# Antibody Fv design against a Pleosporales DRBM domain-containing protein

Target, the DRBM domain-containing protein from Pleosporales: MATSRSETYVQKLQSYCASNRLEPPQFQDFSDPRGIRTAWSSSVFVQGREFRAHLWRDYRYLEQSREEAAEIAYKAIAVTSGYPPGR

Starting Fv, numbered sequentially along each chain: VH: QVQLLESGAVLARPGTSVKISCKASGFSITDHEIHWVKQRPGQGLEWIGGNDALLDATMYDPKFQGRVTITADTSTSTVFMELSSLRSEDTAVYYCARDEDFYIDYWGQGTLVTVSS VL: DIQMTQSPSSLSASVGDRVTITCKASQDIDKDLSWYQQKPEKAPKSLIYYADRLEDGVPSRFSGSGSGTDYTLTISSLQPEDFATYYCLQIFLEPLTFGGGTKVEIK

Predicted starting complex, target first:
Amino acid sequence: MATSRSETYVQKLQSYCASNRLEPPQFQDFSDPRGIRTAWSSSVFVQGREFRAHLWRDYRYLEQSREEAAEIAYKAIAVTSGYPPGR
Amino acid sequence: QVQLLESGAVLARPGTSVKISCKASGFSITDHEIHWVKQRPGQGLEWIGGNDALLDATMYDPKFQGRVTITADTSTSTVFMELSSLRSEDTAVYYCARDEDFYIDYWGQGTLVTVSS
Amino acid sequence: DIQMTQSPSSLSASVGDRVTITCKASQDIDKDLSWYQQKPEKAPKSLIYYADRLEDGVPSRFSGSGSGTDYTLTISSLQPEDFATYYCLQIFLEPLTFGGGTKVEIK
Repeated sequence: MATSRSETYVQKLQSYCASNRLEPPQFQDFSDPRGIRTAWSSSVFVQGREFRAHLWRDYRYLEQSREEAAEIAYKAIAVTSGYPPGR
Repeated sequence: QVQLLESGAVLARPGTSVKISCKASGFSITDHEIHWVKQRPGQGLEWIGGNDALLDATMYDPKFQGRVTITADTSTSTVFMELSSLRSEDTAVYYCARDEDFYIDYWGQGTLVTVSS
Repeated sequence: DIQMTQSPSSLSASVGDRVTITCKASQDIDKDLSWYQQKPEKAPKSLIYYADRLEDGVPSRFSGSGSGTDYTLTISSLQPEDFATYYCLQIFLEPLTFGGGTKVEIK
């Protein structure tokens, strides 16, 4: 079966790292109090290099914050300048 | 299919209370904050407060402190705003509005509250 | 509290005109700004979120821009249905605050 077109950037980044024998990507989440509400953002580290999401989001959207960080990382490493897409 | 349906217009006397309902359909109120916004006749929009039904957390503009209570009933998918000690300047349309990820995307039709002088 | 200074408070324009409305925040709001359109006796309608992202179903003649404290709504070619009052809203910090509104009137 072919890989789904709906594959997330988190999944793409994880697969890229595995295929190239790199350590798995490591996520870090950040919080910023805005009153009673708290805003969230994320970074992902690939080989010690930090890729930071731009948006601060509601707590319900933390997974999408990590997806943004992974997209930035994947495009910087796999598509434009890093190791070629594996496989 | 997302809809916020507010309760009907209210005529009230000064010093009394009003409780307005906002019934949500097409989404769960545990997935979105619900905000309340005031608009006096011919005037701009003014935020009153909001509710996160999942966290059971409520936020208020200090200007309404002590007079406003926002509550939610997840079993009926309804958010309420109660405004007490009504004054003539409380004559306004009151909107409920849905928040998605720090963005208001849907509005109720508004509830006119008229406070007789 | 974050103050939102919206200008102009009103303007007169003709169909086909380019219209620019600005909101200035009293502090950096990190693009947590949205734009709304309101016609008389109607609820506000959402136009722009995150400063520059167009809501689904909103005509492409509407656009938003800005960062930090300075934000702009642009209507590239005004249409008859665009005569309304426009509001910005910052949702960065409680209490949430609207701009004072801009009434766009027919010339």

All structures and binding effects here are computed predictions that experiments have yet to confirm.

Mutant 1. Heavy-chain F102L is predicted to destabilize the complex severely. In the starting design, which remains the baseline, Phe102 of CDR-H3 packs against target Arg37, Ala39, Arg57 and Asp58. With leucine, no reliable binding arrangement emerges, suggesting that a smaller aliphatic group cannot replace the broad aromatic face.

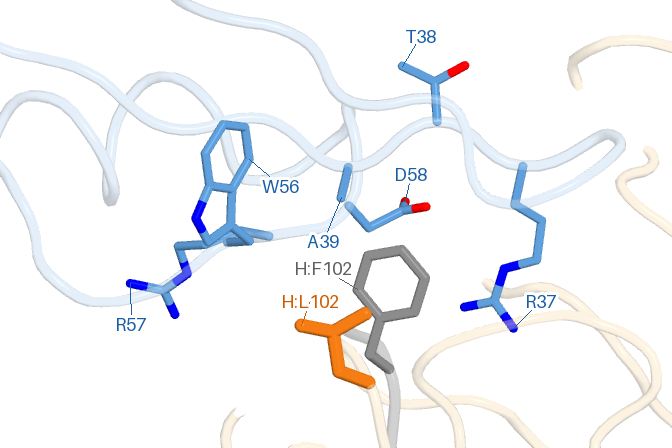
Heavy-chain F102L overlaid on the baseline pose near target Arg37, Ala39, Arg57 and Asp58, with the old side chain gray, the new one orange and target residues blue. Only one of the repeated predictions is pictured each time, with dashes for its possible hydrogen bonds; the text follows the consensus of the predictions, so the two can differ.

Mutant 2. Heavy-chain L55I + light-chain I91G leaves predicted binding about the same. In CDR-H2, Ile55 only grazes target Tyr59, where leucine packs against it. In CDR-L3, Gly91 trades side-chain packing on target Arg37 for a backbone hydrogen bond, while light-chain Phe92 loses its hydrogen bond to target Arg34. Gains and losses may cancel, and neither edit is kept.

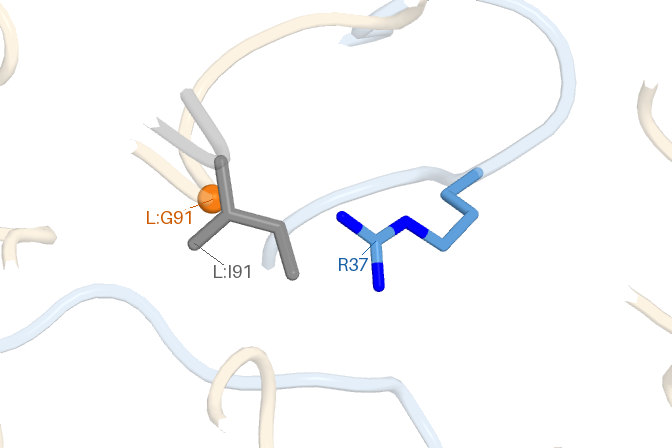
Light-chain I91G beside target Arg37.

Mutant 3. Light-chain D32Y is predicted to improve binding and becomes the baseline. This CDR-L1 position gives up a salt bridge with target Arg34 to pack on target Trp56 and hydrogen-bond to its backbone. A ring with a polar tip appears to be worth more here than the charge pair, even though light-chain Glu94 loses contact with target Arg37.

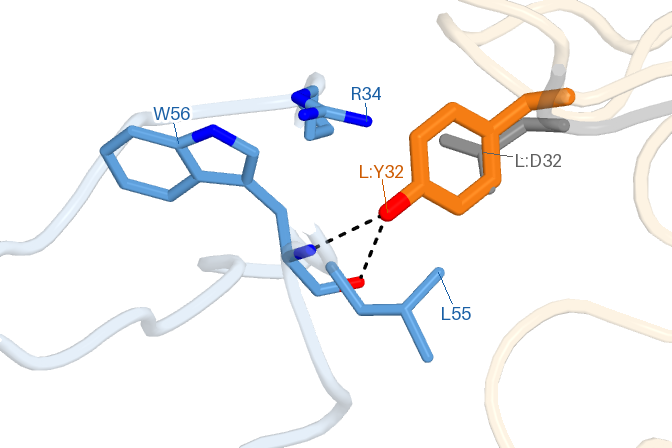
Light-chain D32Y with target Arg34, Leu55 and Trp56.

Mutant 4. With heavy-chain F102T, the complex is predicted to be far less stable, so the baseline stands. Small, polar threonine replaces the ring lying against target Arg37, Ala39, Arg57 and Asp58, and again the Fv cannot be placed with confidence. Together with leucine, this points to a need for a large, flat side chain.

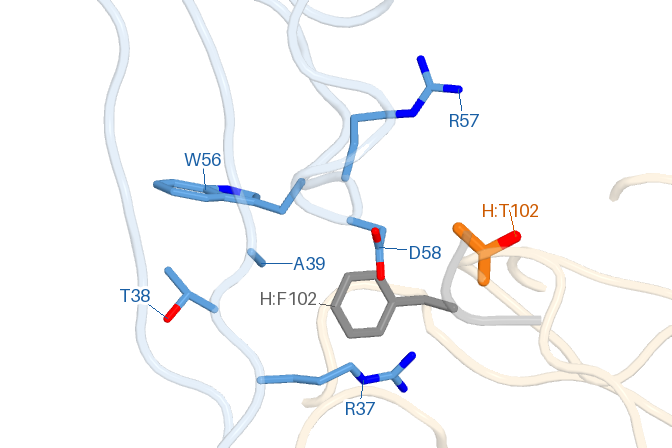
Heavy-chain F102T overlaid on the baseline pose near target Arg37, Ala39, Arg57 and Asp58.

Mutant 5. Heavy-chain H32Y + E33H is predicted to stabilize the complex, and both CDR-H1 edits are carried forward. Position 32 only brushes target Arg60 before and after. Glu33 forms a salt bridge with target Arg37 but sits close to the like charge of target Asp58, whereas His33 hydrogen-bonds to Arg37 and retains the packing. Relief of that repulsion is a plausible cause, although the edits are not tested separately.

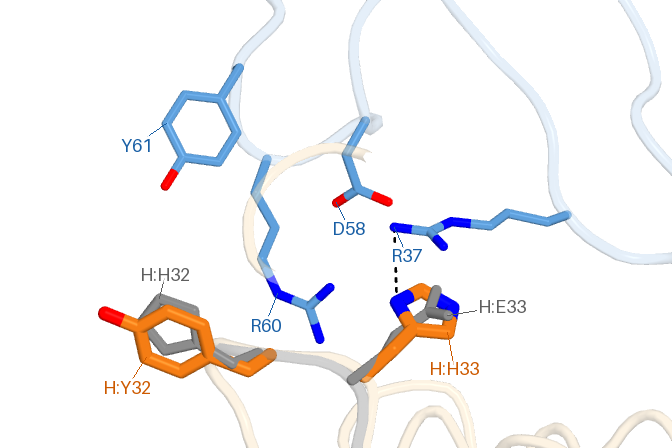
Heavy-chain H32Y + E33H with target Arg37, Asp58, Arg60 and Tyr61.

Mutant 6. Heavy-chain H35S + D52N is predicted to impair binding and is dropped. Asp52 in CDR-H2 packs on and hydrogen-bonds to target Tyr59 and forms a salt bridge with target Arg60. Neutral Asn52 does none of this, and heavy-chain Leu54 also leaves Tyr59. Position 35 loses only a marginal contact with target Arg37, making the missing carboxylate the likelier cause.

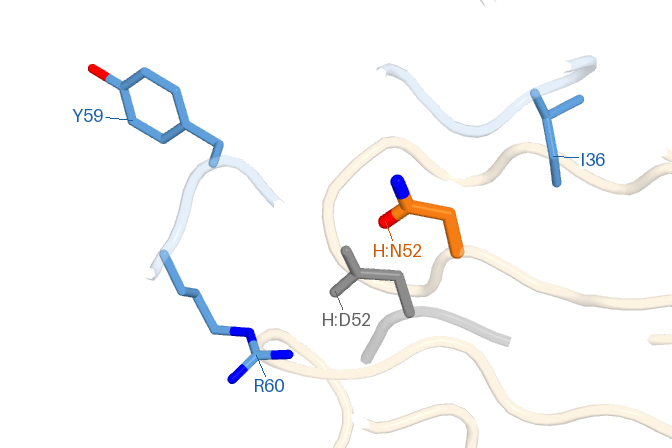
Heavy-chain D52N with target Ile36, Tyr59 and Arg60.

Mutant 7. Heavy-chain E100P is predicted to improve binding and joins the baseline. Glu100 packs on and hydrogen-bonds to target Tyr61, while proline makes only glancing contacts with target Arg37, Asp58 and Tyr61. Light-chain Glu94 gains packing on target Ile36, but the contacts do not clearly explain the result. Proline may stiffen CDR-H3 in a useful shape.

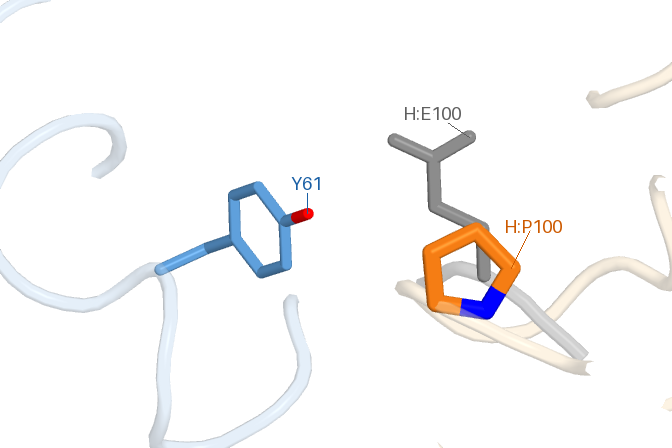
Heavy-chain E100P beside target Tyr61.

Mutant 8. For light-chain Y32D + L93I, the prediction is a destabilized complex, and the baseline is retained. Asp32 restores the salt bridge with target Arg34 but forfeits the tyrosine's contacts with target Leu55 and Trp56. Ile93 packs on Arg34 as leucine does, although neighboring Glu94 loses its hold on target Arg34 and Gly35. The result agrees with mutant 3, but either edit could contribute.

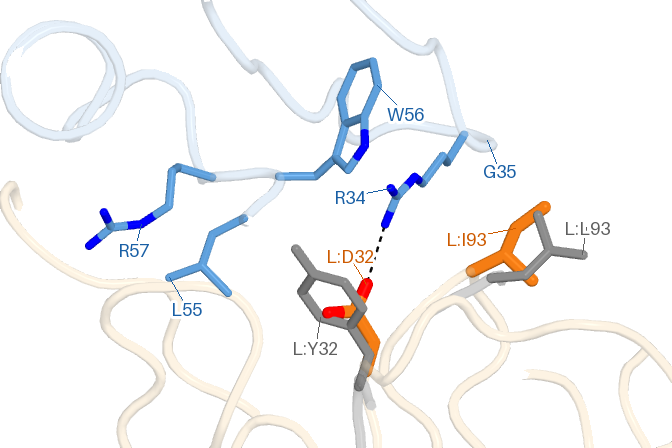
Light-chain Y32D + L93I with target Arg34, Gly35, Leu55 and Trp56.

Mutant 9. Light-chain F92L is predicted to impair binding and is not kept. Leucine still packs on target Arg34, but the backbone hydrogen bond from position 92 disappears, as does the packing of light-chain Glu94 on target Arg34 and Ile36. The larger ring may help seat CDR-L3 along this target loop.

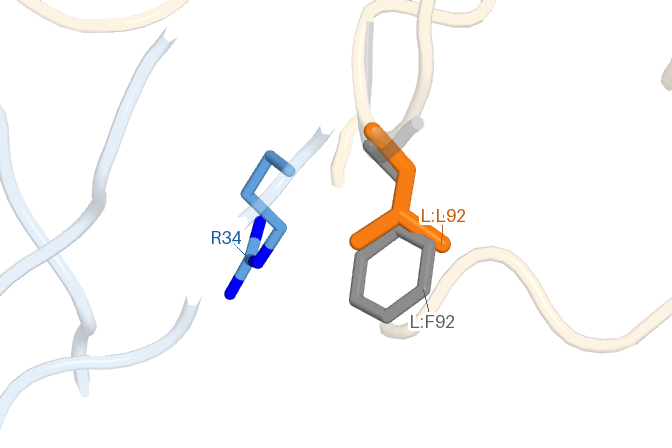
Light-chain F92L beside target Arg34.

Mutant 10. Heavy-chain Y32D + light-chain E94L is predicted to destabilize the complex greatly, and both edits are discarded. Heavy-chain position 32 remains at the fringe of target Arg60. Light-chain Glu94 hydrogen-bonds to the backbone of target Arg34, Ile36 and Arg37, whereas Leu94 merely packs on Ile36. Leucine has no polar group to offer an exposed backbone, which probably accounts for much of the loss.

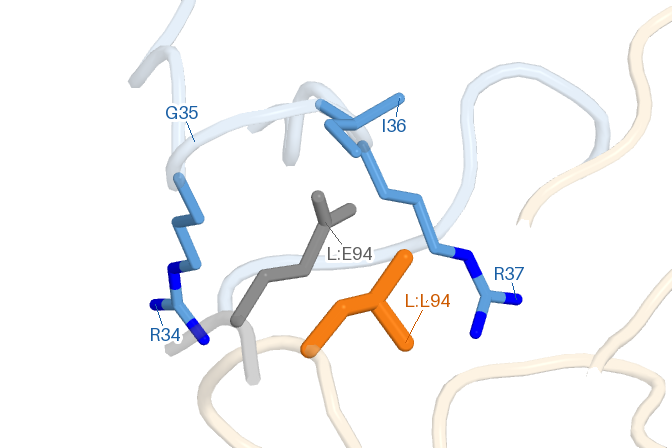
Light-chain E94L with target Arg34, Gly35, Ile36 and Arg37.

Mutant 11. Heavy-chain T30V makes no appreciable difference to predicted binding, so threonine stays. This CDR-H1 residue hydrogen-bonds to target Arg60 through its backbone, and similarly shaped valine does the same. The hydroxyl appears dispensable.

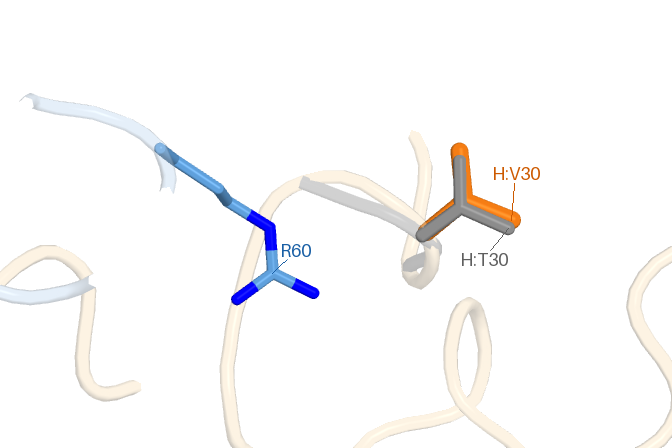
Heavy-chain T30V beside target Arg60.

Mutant 12. Heavy-chain H33E + D101N is predicted to impair binding, leaving the baseline in place. Glu33 regains its salt bridge with target Arg37, along with the unfavorable approach to target Asp58. In CDR-H3, Asn101 keeps the packing on target Arg57 and Tyr61 and the hydrogen bond to the Asp58 backbone, but loses the salt bridge with Arg57. Either change in charge could be responsible.

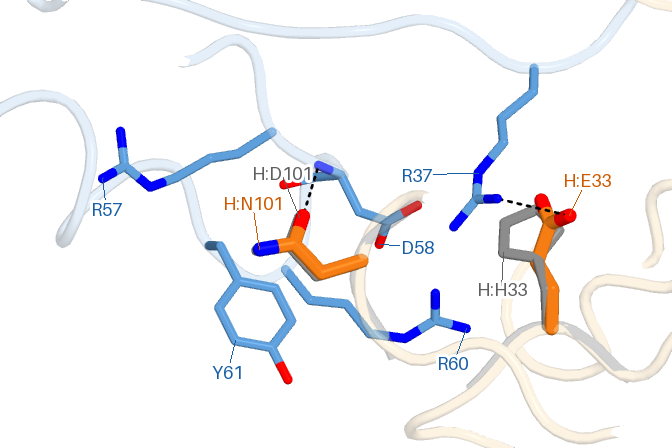
Heavy-chain H33E + D101N with target Arg37, Arg57, Asp58 and Tyr61.

Mutant 13. With heavy-chain M59W + light-chain R53H, binding is predicted to be badly impaired, and neither edit is adopted. Trp59 in CDR-H2 packs on target Ile36 as methionine does, and His53 in CDR-L2 loses only a faint contact with target Leu55. The clearer losses are in CDR-L3, where Phe92 and Glu94 no longer hydrogen-bond to target Arg34. The bulky indole may displace the target loop, but its effect is not isolated.

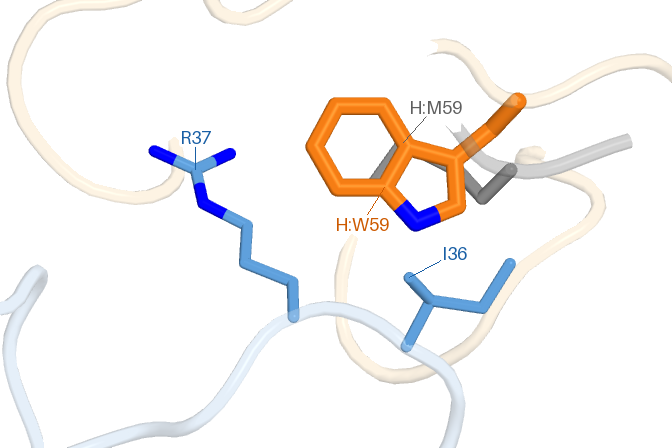
Heavy-chain M59W with target Ile36 and Arg37.

Mutant 14. Light-chain Y32D + F92L is predicted to destabilize the complex sharply and is set aside. The baseline's Tyr32 engages target Leu55 and Trp56, and its Phe92 engages target Arg34. Without both rings, the modelled placement is unreliable. The loss exceeds that of F92L alone, supporting a separate contribution from Tyr32.

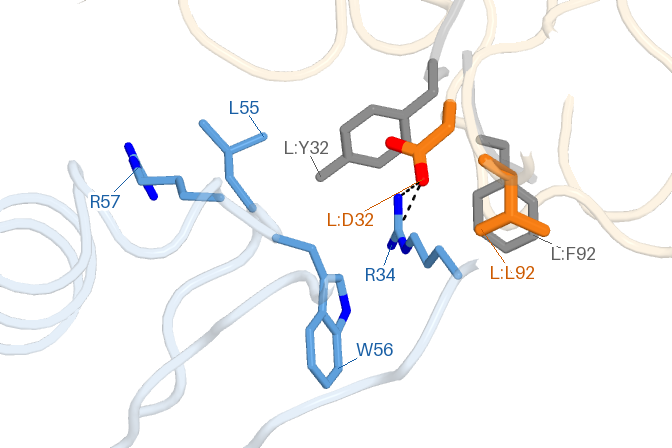
Light-chain Y32D + F92L with target Arg34, Leu55 and Trp56.

Mutant 15. Heavy-chain L55A + A57H is predicted to impair binding, and the baseline holds. Ala55 hardly reaches target Tyr59, which leucine packs against. His57 turns a slight contact with target Ile36 into packing, but light-chain Glu94 stops packing on target Arg34 and Ile36. Mutant 2 tolerates reduced Tyr59 contact, so crowding by histidine may matter here.

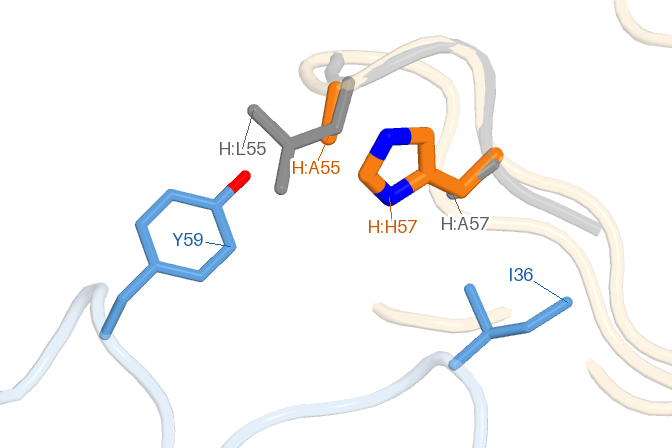
Heavy-chain L55A + A57H with target Ile36 and Tyr59.

Mutant 16. For heavy-chain H33R, a large loss of complex stability is predicted, so histidine is retained. Arginine gains a salt bridge with target Asp58, but loses the hydrogen bond to target Arg37 and brings positive charge near Arg37 and Arg60. CDR-L3 also loses contacts with target Arg34. With both charges nearby, glutamate and arginine each meet repulsion that a neutral histidine would avoid.

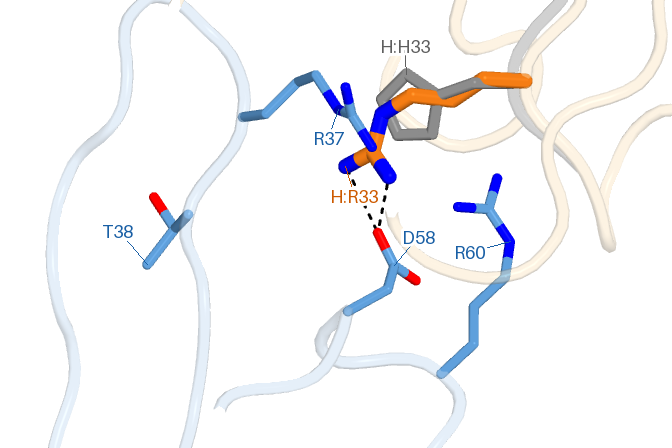
Heavy-chain H33R with target Arg37, Asp58 and Arg60.

Mutant 17. Heavy-chain L55K is predicted to leave binding essentially unchanged and is not carried forward. Lysine packs on target Tyr59 as leucine does, presumably using its hydrocarbon stem. This CDR-H2 position seems fairly permissive.

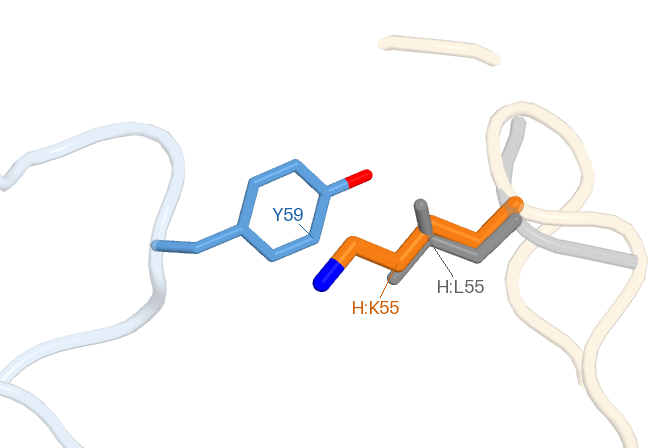
Heavy-chain L55K beside target Tyr59.

Mutant 18. Heavy-chain D31R + light-chain L93Y is predicted to impair binding markedly, and the baseline is unchanged. Arg31 keeps the backbone hydrogen bond to target Arg60 but adds positive charge facing an arginine-rich surface. Tyr93 loses most of leucine's contact with target Arg34, and light-chain Glu94 also lets go of that residue. Heavy-chain Asp101 loses its salt bridge with target Arg57. The disruption spans both chains and cannot be assigned to one edit.

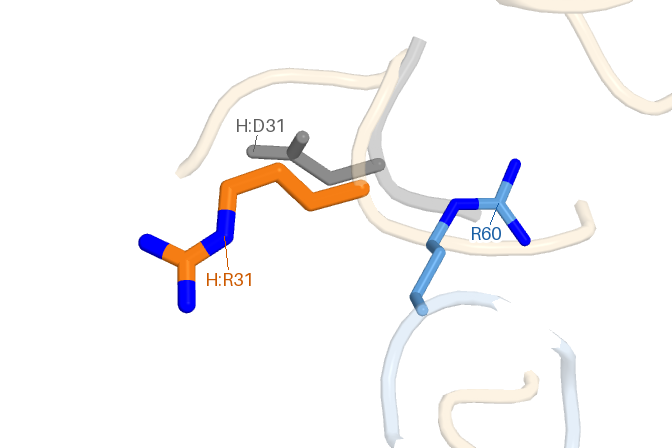
Heavy-chain D31R beside target Arg60.

The best design is mutant 7, which carries heavy-chain H32Y + E33H + E100P and light-chain D32Y. It has a confidently modelled interface and is predicted to bind far better than the starting Fv.

Final sequence: VH: QVQLLESGAVLARPGTSVKISCKASGFSITDYHIHWVKQRPGQGLEWIGGNDALLDATMYDPKFQGRVTITADTSTSTVFMELSSLRSEDTAVYYCARDPDFYIDYWGQGTLVTVSS VL: DIQMTQSPSSLSASVGDRVTITCKASQDIDKYLSWYQQKPEKAPKSLIYYADRLEDGVPSRFSGSGSGTDYTLTISSLQPEDFATYYCLQIFLEPLTFGGGTKVEIK

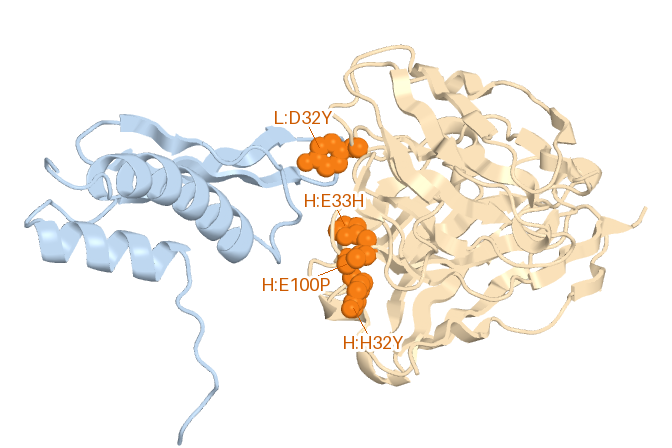
The final complex, with the target pale blue, the Fv pale orange and side chains that differ from the start as orange spheres.

The predictions favor a binder that holds both target loops, Arg34 to Arg37 and Leu55 to Tyr61. Aromatic residues carry much of the interface: heavy-chain Phe102 against both loops, light-chain Tyr32 on target Leu55 and Trp56, and light-chain Phe92 on target Arg34. Heavy-chain position 33 is best served by histidine among its mixed-charge neighbors, and position 100 by proline.

The favored design also keeps heavy-chain Asp52, Asp99 and Asp101 paired with target Arg60, Arg37 and Arg57, respectively, and light-chain Glu94 along the target backbone. Support for these acids is less direct, since Asp99 is never edited and the others change only in pairs. Heavy-chain positions 30 and 55 allow some latitude.

The predictions argue against shrinking the aromatic residues, placing a charge at heavy-chain 33 or trading the light-chain Tyr32 ring for a salt bridge. More tentatively, they disfavor added bulk beside target Arg34 and Ile36, where a loosened CDR-L3 repeatedly accompanies weaker predicted binding.